Biochemist: The target is a B12-binding domain-containing protein from the Terrabacteria group: MAQQRKKIKVLLAQFPLETHSRGMFTVAGQLRDAGMEVVLIGNELPERVIETAIQEDVDVIGISTYCGGELALGSDLLKAAEEKGIKDSTVFLMGGIFPPKDIPKLKEMGFSNTFLSATREEIVSCIEKAVAEKRGAS

The starting nanobody, numbered sequentially, is: QVQLQESGGGLVQPGGSLRLSCAASGDVGGILRMGWYRQSPGKQRELVATISSNGSTYHVYSVKGRFTISRENAKNAWYLQMNSLKPEDTGVYYCHARGVGLPSSWGQGTQVTVSS

The predicted pose of the binder on its target:
Amino acid sequence: MAQQRKKIKVLLAQFPLETHSRGMFTVAGQLRDAGMEVVLIGNELPERVIETAIQEDVDVIGISTYCGGELALGSDLLKAAEEKGIKDSTVFLMGGIFPPKDIPKLKEMGFSNTFLSATREEIVSCIEKAVAEKRGAS
Amino acid sequence: QVQLQESGGGLVQPGGSLRLSCAASGDVGGILRMGWYRQSPGKQRELVATISSNGSTYHVYSVKGRFTISRENAKNAWYLQMNSLKPEDTGVYYCHARGVGLPSSWGQGTQVTVSS
């Protein structure tokens, strides 16, 4: 009596001042091809991202950043998520270009995974694994 | 599968109060976030309040100080106490529950009408 799993719903966004949107469109297509539902929004501040995530009832928030600010804006994003009561019910991922030394700090904040360079299969597998782990954590 | 059933809607005068209840049944162990949304005529469904499994609450600005979400874990139930009701609060209120990667569950909705 197993039911088909609900599609994983992913919100993809960039922080302000980001100019590299082509990769995000490619990732959105890859996730859709893997059976996920994708809400793609443009450059947004952390609070706006969280407001959209609540409105769209997403499972995953993926942020792409290339221009610095990953620690400060990432922290603001997770703080907004906690303040609005969705941090525990949402997977947070960050991709793009940033110093590898920031990876442990991003994970400590609550980003389940970070990507400096990843194949389509790696991104899809990472999302599926992160969702399964969060669902099964207790 | 989680099933949600709302109760407590109705017609009330401005300034009055209502308490909405949501009872959850089925596979309730995966619920991580519970909440209330509402839909006013001609508008999209909007968030009203959420409460997470760890007890953290959030209320949208337009209802903060007037509405209070709460939960009763032993009964798999959560509530929305609505005080100082305004005509702008009129709409269908939906109970909502979710966990990561699981289908969101929605109630059928309960009508709240604040007469002007």
């Amino acid at each position: 009596m197993a039911q088909q799993r609900k599609k994983i719903k992913v919100l993809l966004a960039q922080f302000p001042l980001e100019t590299h949107s082509r990769g995000m469109f490619t990732v959105a297509g890859q996730l859709r091809d893997a059976g996920m539902e994708v809400v793609l929004i443009g450059n947004e501040l952390p609070e706006r991202v969280i407001e959209t995530a609540i409105q769209e009832d997403v499972d995953v928030i993926g942020i792409s950043t290339y221009c610095g600010g990953e620690l400060a804006l990432g922290s603001d994003l997770l703080k907004a998520a906690e303040e609005k009561g969705i941090k525990d019910s949402t997977v947070f991922l960050m991709g793009g270009i940033f110093p590898p030394k920031d990876i442990p700090k991003l994970k400590e904040m609550g980003f389940s995974n970070t990507f400096l360079s990843a194949t389509r299969e790696e991104i899809v597998s990472c999302i599926e694994k992160a969702v399964a782990e969060k669902r099964g954590a207790s | 599968q989680v099933q949600l059933q709302e109760s407590g809607g109705g017609l009330v005068q401005p300034g009055g109060s209502l308490r909405l209840s949501c009872a959850a049944s089925g596979d309730v162990g995966g619920i991580l976030r519970m909440g209330w949304y509402r839909q006013s005529p001609g508008k999209q469904r909007e968030l009203v309040a959420t409460i997470s499994s760890n007890g953290s609450t959030y209320h949208v600005y337009s209802v903060k100080g007037r509405f209070t979400i709460s939960r009763e874990n032993a009964k798999n139930a959560w509530y929305l106490q609505m005080n100082s009701l305004k005509p702008e609060d009129t709409g269908v209120y939906y109970c909502h529950a979710r966990g990561v990667g699981l289908p969101s569950s929605w109630g059928q909705g309960t009508q709240v009408t604040v007469s002007s």

Structural biologist: Every structure and outcome here is computed, with predictions standing in for measurements.

Biochemist: Take S to V at position 56 in CDR2 and G to D at position 99 in CDR3. S56 has no steady contact, and G99 grazes target D59. Is this mutant predicted to strengthen or weaken binding?

Structural biologist: To strengthen it, so both substitutions enter the parent sequence. V56 rests against target K84 and G85, while D99 brushes D59 and R135. Binder N54 loses its hydrogen bond to D88. Valine's added packing may explain the gain, though neither substitution is isolated.

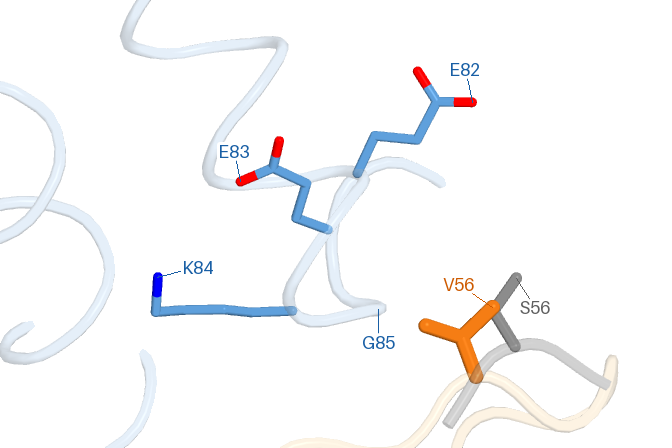
S to V at position 56 near target K84 and G85, with the old side chain gray, the new orange and target residues blue. Each close-up shows one of several predicted models, with close polar atoms joined by dashes; only those that persist from model to model count as bonds in the text.

Biochemist: Consider R to Y at position 33, Y to Q at 58, V to Q at 100 and G to K at 101. On the target, R33 in CDR1 salt-bridges D57, Y58 contacts I54 and K84, V100 meets S89, V131 and K134, and G101's backbone hydrogen-bonds to D59. Do we lose affinity?

Structural biologist: Yes, predicted affinity falls sharply. No reliable pose emerges, possibly because a salt bridge and packing are disturbed together.

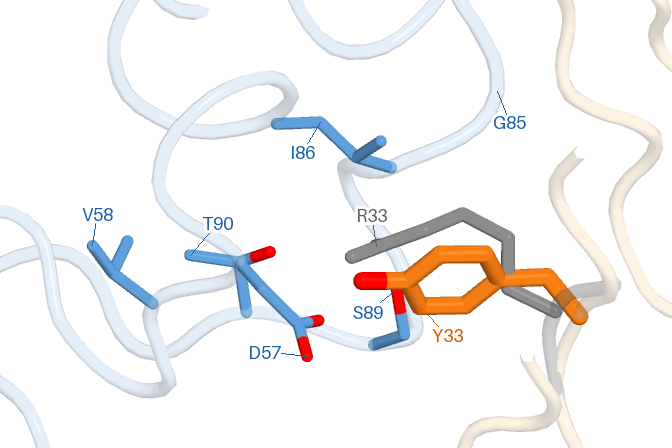
R to Y at position 33, overlaid on the parent pose near target D57, I86 and S89.

Biochemist: What would you anticipate from S to V at position 52, R to D at 98, V to R at 100 and G to T at 101? S52 touches target G85, R98 salt-bridges D57 and D59, V100 contacts V131 and K134, and G101 bonds to D59.

Structural biologist: A steep decline in predicted binding. The placement is uncertain, but repulsion is plausible: aspartate would face the target's acidic pair, and arginine its K134 and R135.

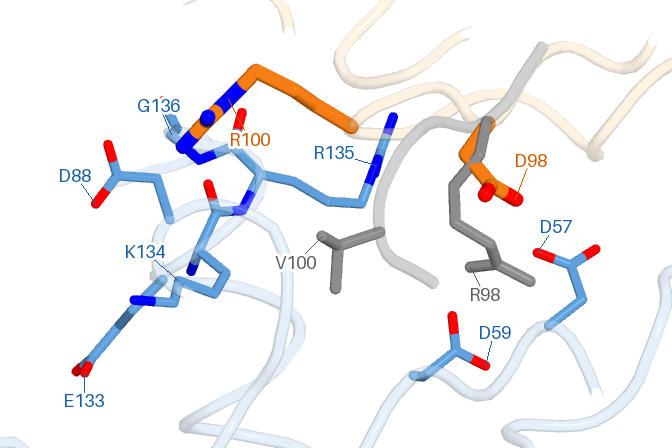
V to R at position 100 and R to D at 98, overlaid near target D57, D59 and R135.

Biochemist: Is D to R at position 99 with L to Y at 102 worth pursuing? D99 skims target D59 and R135, and L102 leans on R135.

Structural biologist: Not for binding, which is predicted to stay about the same, so the parent sequence stands. Y102 still lies against target R135, and R99 finds no steady partner. Both positions appear to allow some variation.

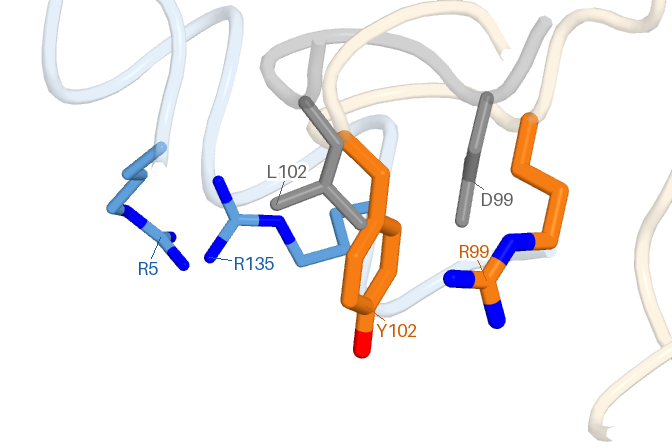
L to Y at position 102 and D to R at 99, near target R5 and R135.

Biochemist: Should R to S at position 33 with P to W at 103 strengthen or weaken binding? R33 engages target D57, I86 and S89, and P103 sits against K6.

Structural biologist: It is predicted to weaken it greatly, leaving no dependable complex. Serine cannot replace arginine's salt bridge, although the bulky tryptophan could also be responsible.

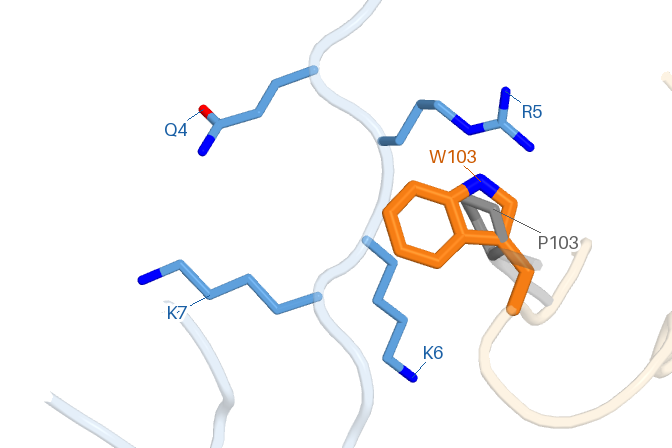
P to W at position 103, overlaid near target R5 and K6.

Biochemist: If we make R to S at position 98 and P to A at 103, do we lose affinity? R98 pairs with target D57 and D59, and P103 touches K6.

Structural biologist: Yes, modelled affinity drops a long way, and the binder has no clear placement. Losing salt bridges and proline's rigidity together may unsettle CDR3, but their effects cannot be separated.

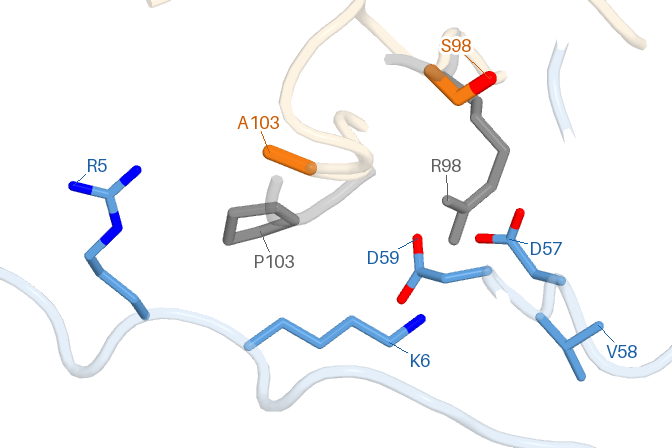
R to S at position 98 and P to A at 103, overlaid near target K6, D57 and D59.

Biochemist: What do you expect from V to H at position 100 and S to Y at 104? V100 lies against target S89, V131 and K134, and S104 hydrogen-bonds to D57.

Structural biologist: A large predicted decline, without a trustworthy pose. Histidine may be too polar for valine's site, or tyrosine too large beside target D57.

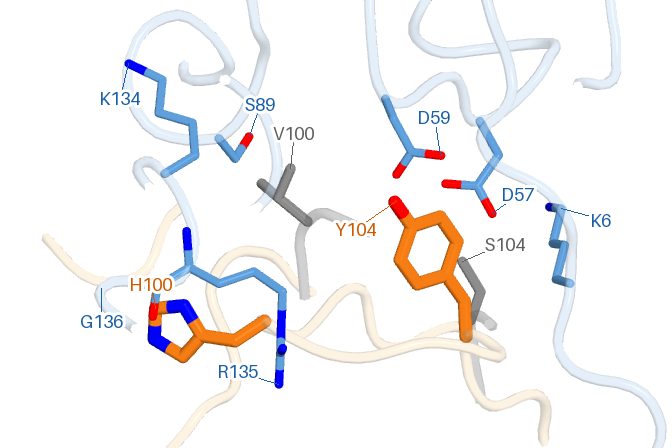
V to H at position 100 and S to Y at 104, overlaid near target D57, S89 and K134.

Biochemist: Is a mutant with Y to R at position 58, D to G at 99, V to I at 100 and S to E at 104 worth pursuing? Y58 contacts target I54 and K84, D99 grazes R135, V100 meets V131, and S104 bonds to D57.

Structural biologist: No, it is predicted to bind far worse. Its geometry is unresolved, but like charges could meet, with R58 near target K84 and E104 near target D57.

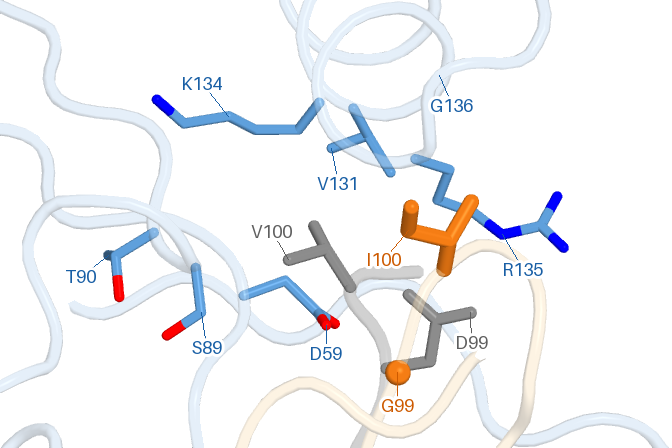
V to I at position 100 and D to G at 99, overlaid near target D59, V131 and R135.

Biochemist: Would R to G at position 98 with D to R at 99 strengthen or weaken binding? R98 bridges to target D57 and D59, while D99 only brushes D59 and R135.

Structural biologist: The prediction is weaker binding, with no convincing pose. Since R99 is tolerated in an earlier mutant, suspicion falls on glycine, which offers target D57 no side chain and may loosen the loop.

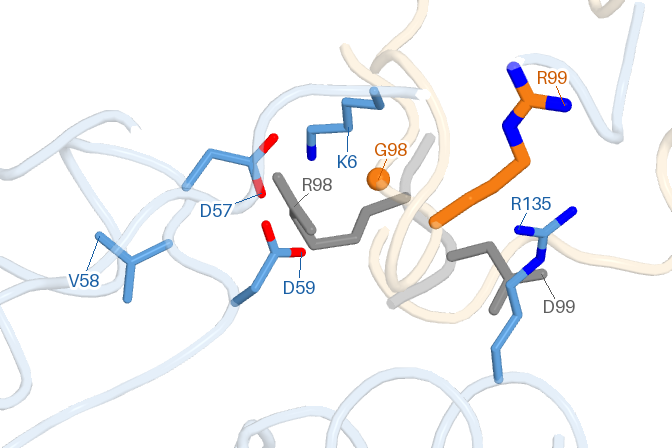
R to G at position 98 and D to R at 99, near target D57, D59 and R135.

Biochemist: Do we lose affinity with S to Y at position 52 and L to I at 102? S52 sits against target G85, and L102 against R135.

Structural biologist: Yes, computed affinity falls heavily, and no contacts can be trusted. Tyrosine may crowd the target backbone at G85, though isoleucine's branching could also disturb CDR3.

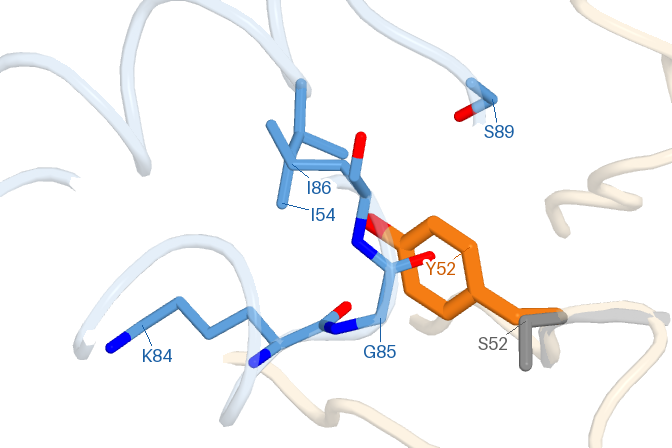
S to Y at position 52, overlaid near target K84, G85 and I86.

Biochemist: What would you anticipate from V to R at position 56, R to N at 98, G to Q at 101 and L to Q at 102? V56 touches target K84 and G85, R98 pairs with D57 and D59, G101 bonds to D59, and L102 contacts R135.

Structural biologist: A severe decline in predicted binding, with no settled arrangement. R56 might repel target K84, and the loop may need glycine's backbone freedom at 101.

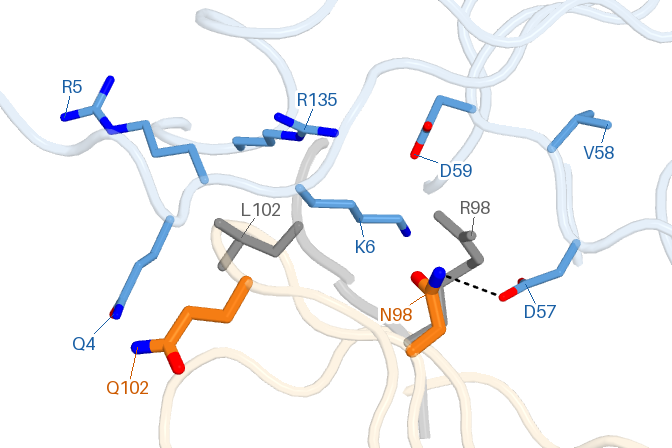
R to N at position 98 and L to Q at 102, near target D57, D59 and R135.

Biochemist: Is L to T at position 32 with S to N at 52 worth pursuing? L32 in CDR1 rests on target S89, and S52 in CDR2 on G85.

Structural biologist: Yes, it is predicted to bind far better and becomes the parent sequence. N52 keeps the packing and adds a hydrogen bond to target G85's backbone, while T32 just grazes S89 and S138. Asparagine's amide probably reaches where serine cannot, though threonine may contribute.

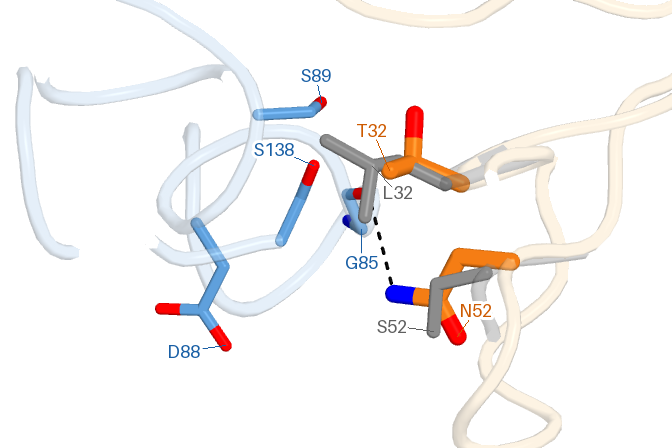
L to T at position 32 and S to N at 52, near target G85, S89 and S138.

Biochemist: Take R to S at position 33, V to F at 56, P to K at 103 and S to V at 104. R33 and S104 bond to target D57, V56 touches G85, and P103 meets K6. Stronger or weaker?

Structural biologist: Much weaker in the prediction, with no reliable placement. Removing two partners of target D57 while putting lysine near its K6 could account for that.

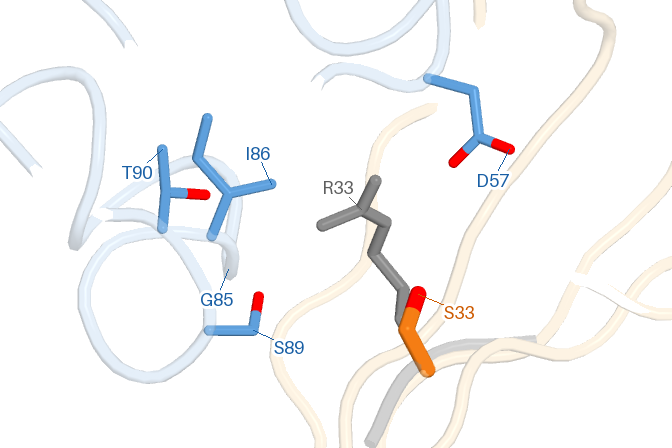
R to S at position 33, overlaid near target D57, I86 and S89.

Biochemist: If we make R to M at position 33, Y to H at 58, L to F at 102 and S to N at 104, do we lose affinity? R33 and S104 hold target D57, Y58 contacts I54 and K84, and L102 contacts R135.

Structural biologist: Yes, predicted affinity plunges, and the pose is uncertain. Methionine is long but uncharged, which again suggests that R33's salt bridge matters, without isolating it.

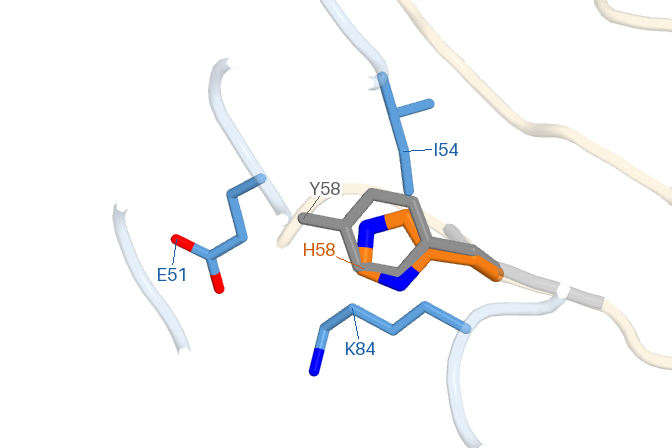
Y to H at position 58, overlaid near target E51, I54 and K84.

Biochemist: What do you expect from T to Y at position 32, V to I at 56, D to R at 99 and V to I at 100? T32 skims target S89 and S138, V56 touches G85, D99 now salt-bridges R135, and V100 meets S89 and K134.

Structural biologist: A predicted decline. Y32 contacts target S89 and I56 covers K84 and G85, but R99 only grazes Q3, and I100 shifts to R135 and S138. Binder G101 and L102 lose their holds on D59 and R135. The lost salt bridge and rearranged CDR3 contacts probably outweigh the added packing.

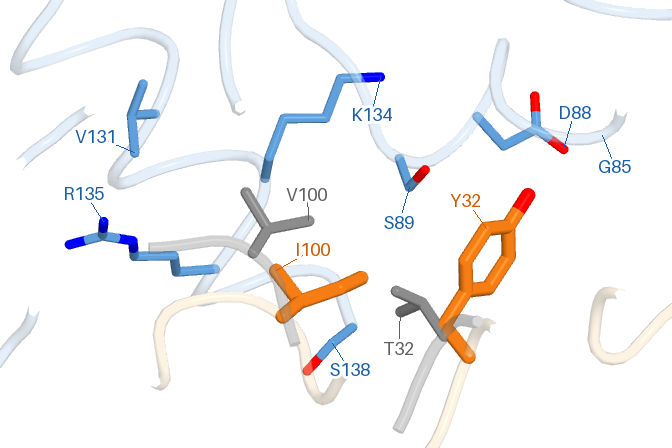
V to I at position 100 and T to Y at 32, near target S89, R135 and S138.

Biochemist: Is N to S at position 52, with R to W at 98, G to L at 101 and L to F at 102, worth pursuing? N52 bonds to target G85, R98 to D57 and D59, and G101 to D59, while L102 touches R135.

Structural biologist: No, modelled binding is far worse, with no credible pose. It gives up the amide at 52 and may overcrowd CDR3.

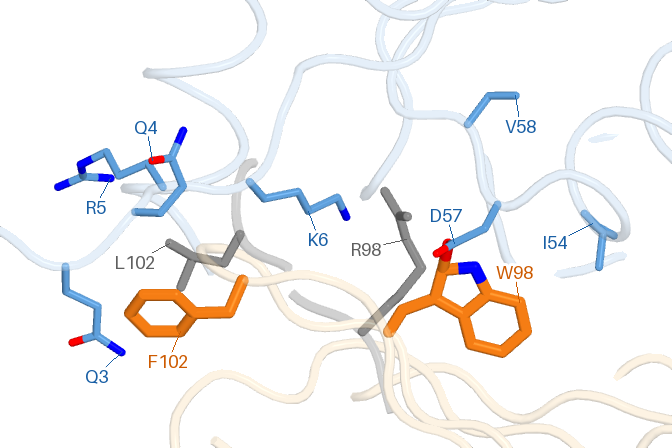
R to W at position 98 and L to F at 102, overlaid near target K6 and D57.

Biochemist: Consider N to R at position 54, R to S at 98, V to F at 100 and P to L at 103. N54 brushes target D88, R98 pairs with D57 and D59 close to K6, V100 contacts S89 and K134, and P103 contacts K6. Does binding strengthen or weaken?

Structural biologist: It is predicted to strengthen, and all four substitutions are kept. R54 salt-bridges target E82 and D88, S98 hydrogen-bonds to D57, and F100 spreads across D59, S89, T90, V131, K134 and R135. L103 skims the target's N-terminal stretch. Binder L102 gains a backbone hydrogen bond with K6, while S104 loses its bond to D57.

Serine at 98 fares badly alongside A103, so context evidently matters. Here the new salt bridges and aromatic packing may compensate for losing arginine, whose departure also removes a like charge beside target K6.

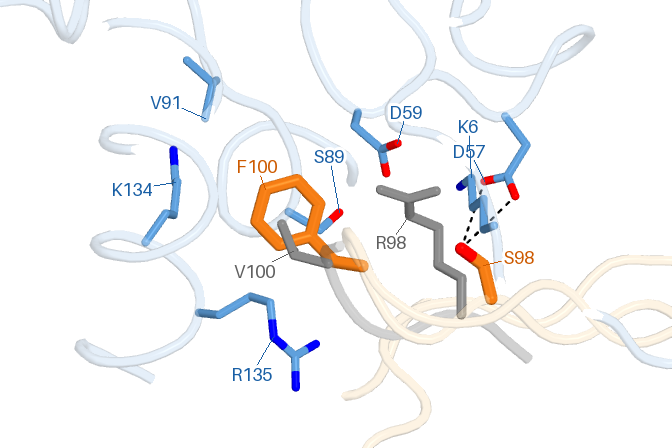
V to F at position 100 and R to S at 98, near target D57, S89, K134 and R135.

Biochemist: Which design is best overall?

Structural biologist: That mutant, predicted to bind far better than the start, with a confidently modelled interface. It carries T32, N52, R54, V56, S98, D99, F100 and L103: QVQLQESGGGLVQPGGSLRLSCAASGDVGGITRMGWYRQSPGKQRELVATINSRGVTYHVYSVKGRFTISRENAKNAWYLQMNSLKPEDTGVYYCHASDFGLLSSWGQGTQVTVSS

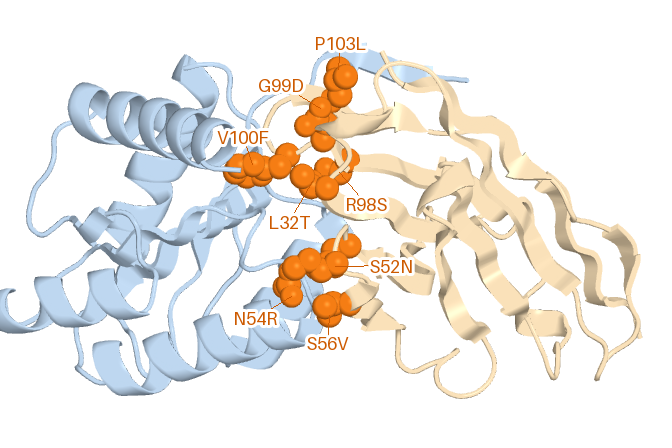
The final complex, with the target pale blue, the binder pale orange and side chains that differ from the start as orange spheres.

Biochemist: What does this target want from a binder?

Structural biologist: The predictions favor polar partners for target D57, namely arginine at binder position 33 and a hydrogen-bond donor at 98, either arginine or, in the final combination, serine. In CDR2 they favor an amide at 52 for target G85, a positive charge at 54 for E82 and D88, and valine at 56 and tyrosine at 58 against K84. In CDR3 they favor a hydrophobic ring at 100, glycine at 101, and aspartate at 99 and leucine at 102 beside target R135.

They disfavor replacing binder R33 or G101, putting bulky rings at 52 or 104, and placing acids opposite target D57. Because the substitutions always come in groups, each preference remains an inference.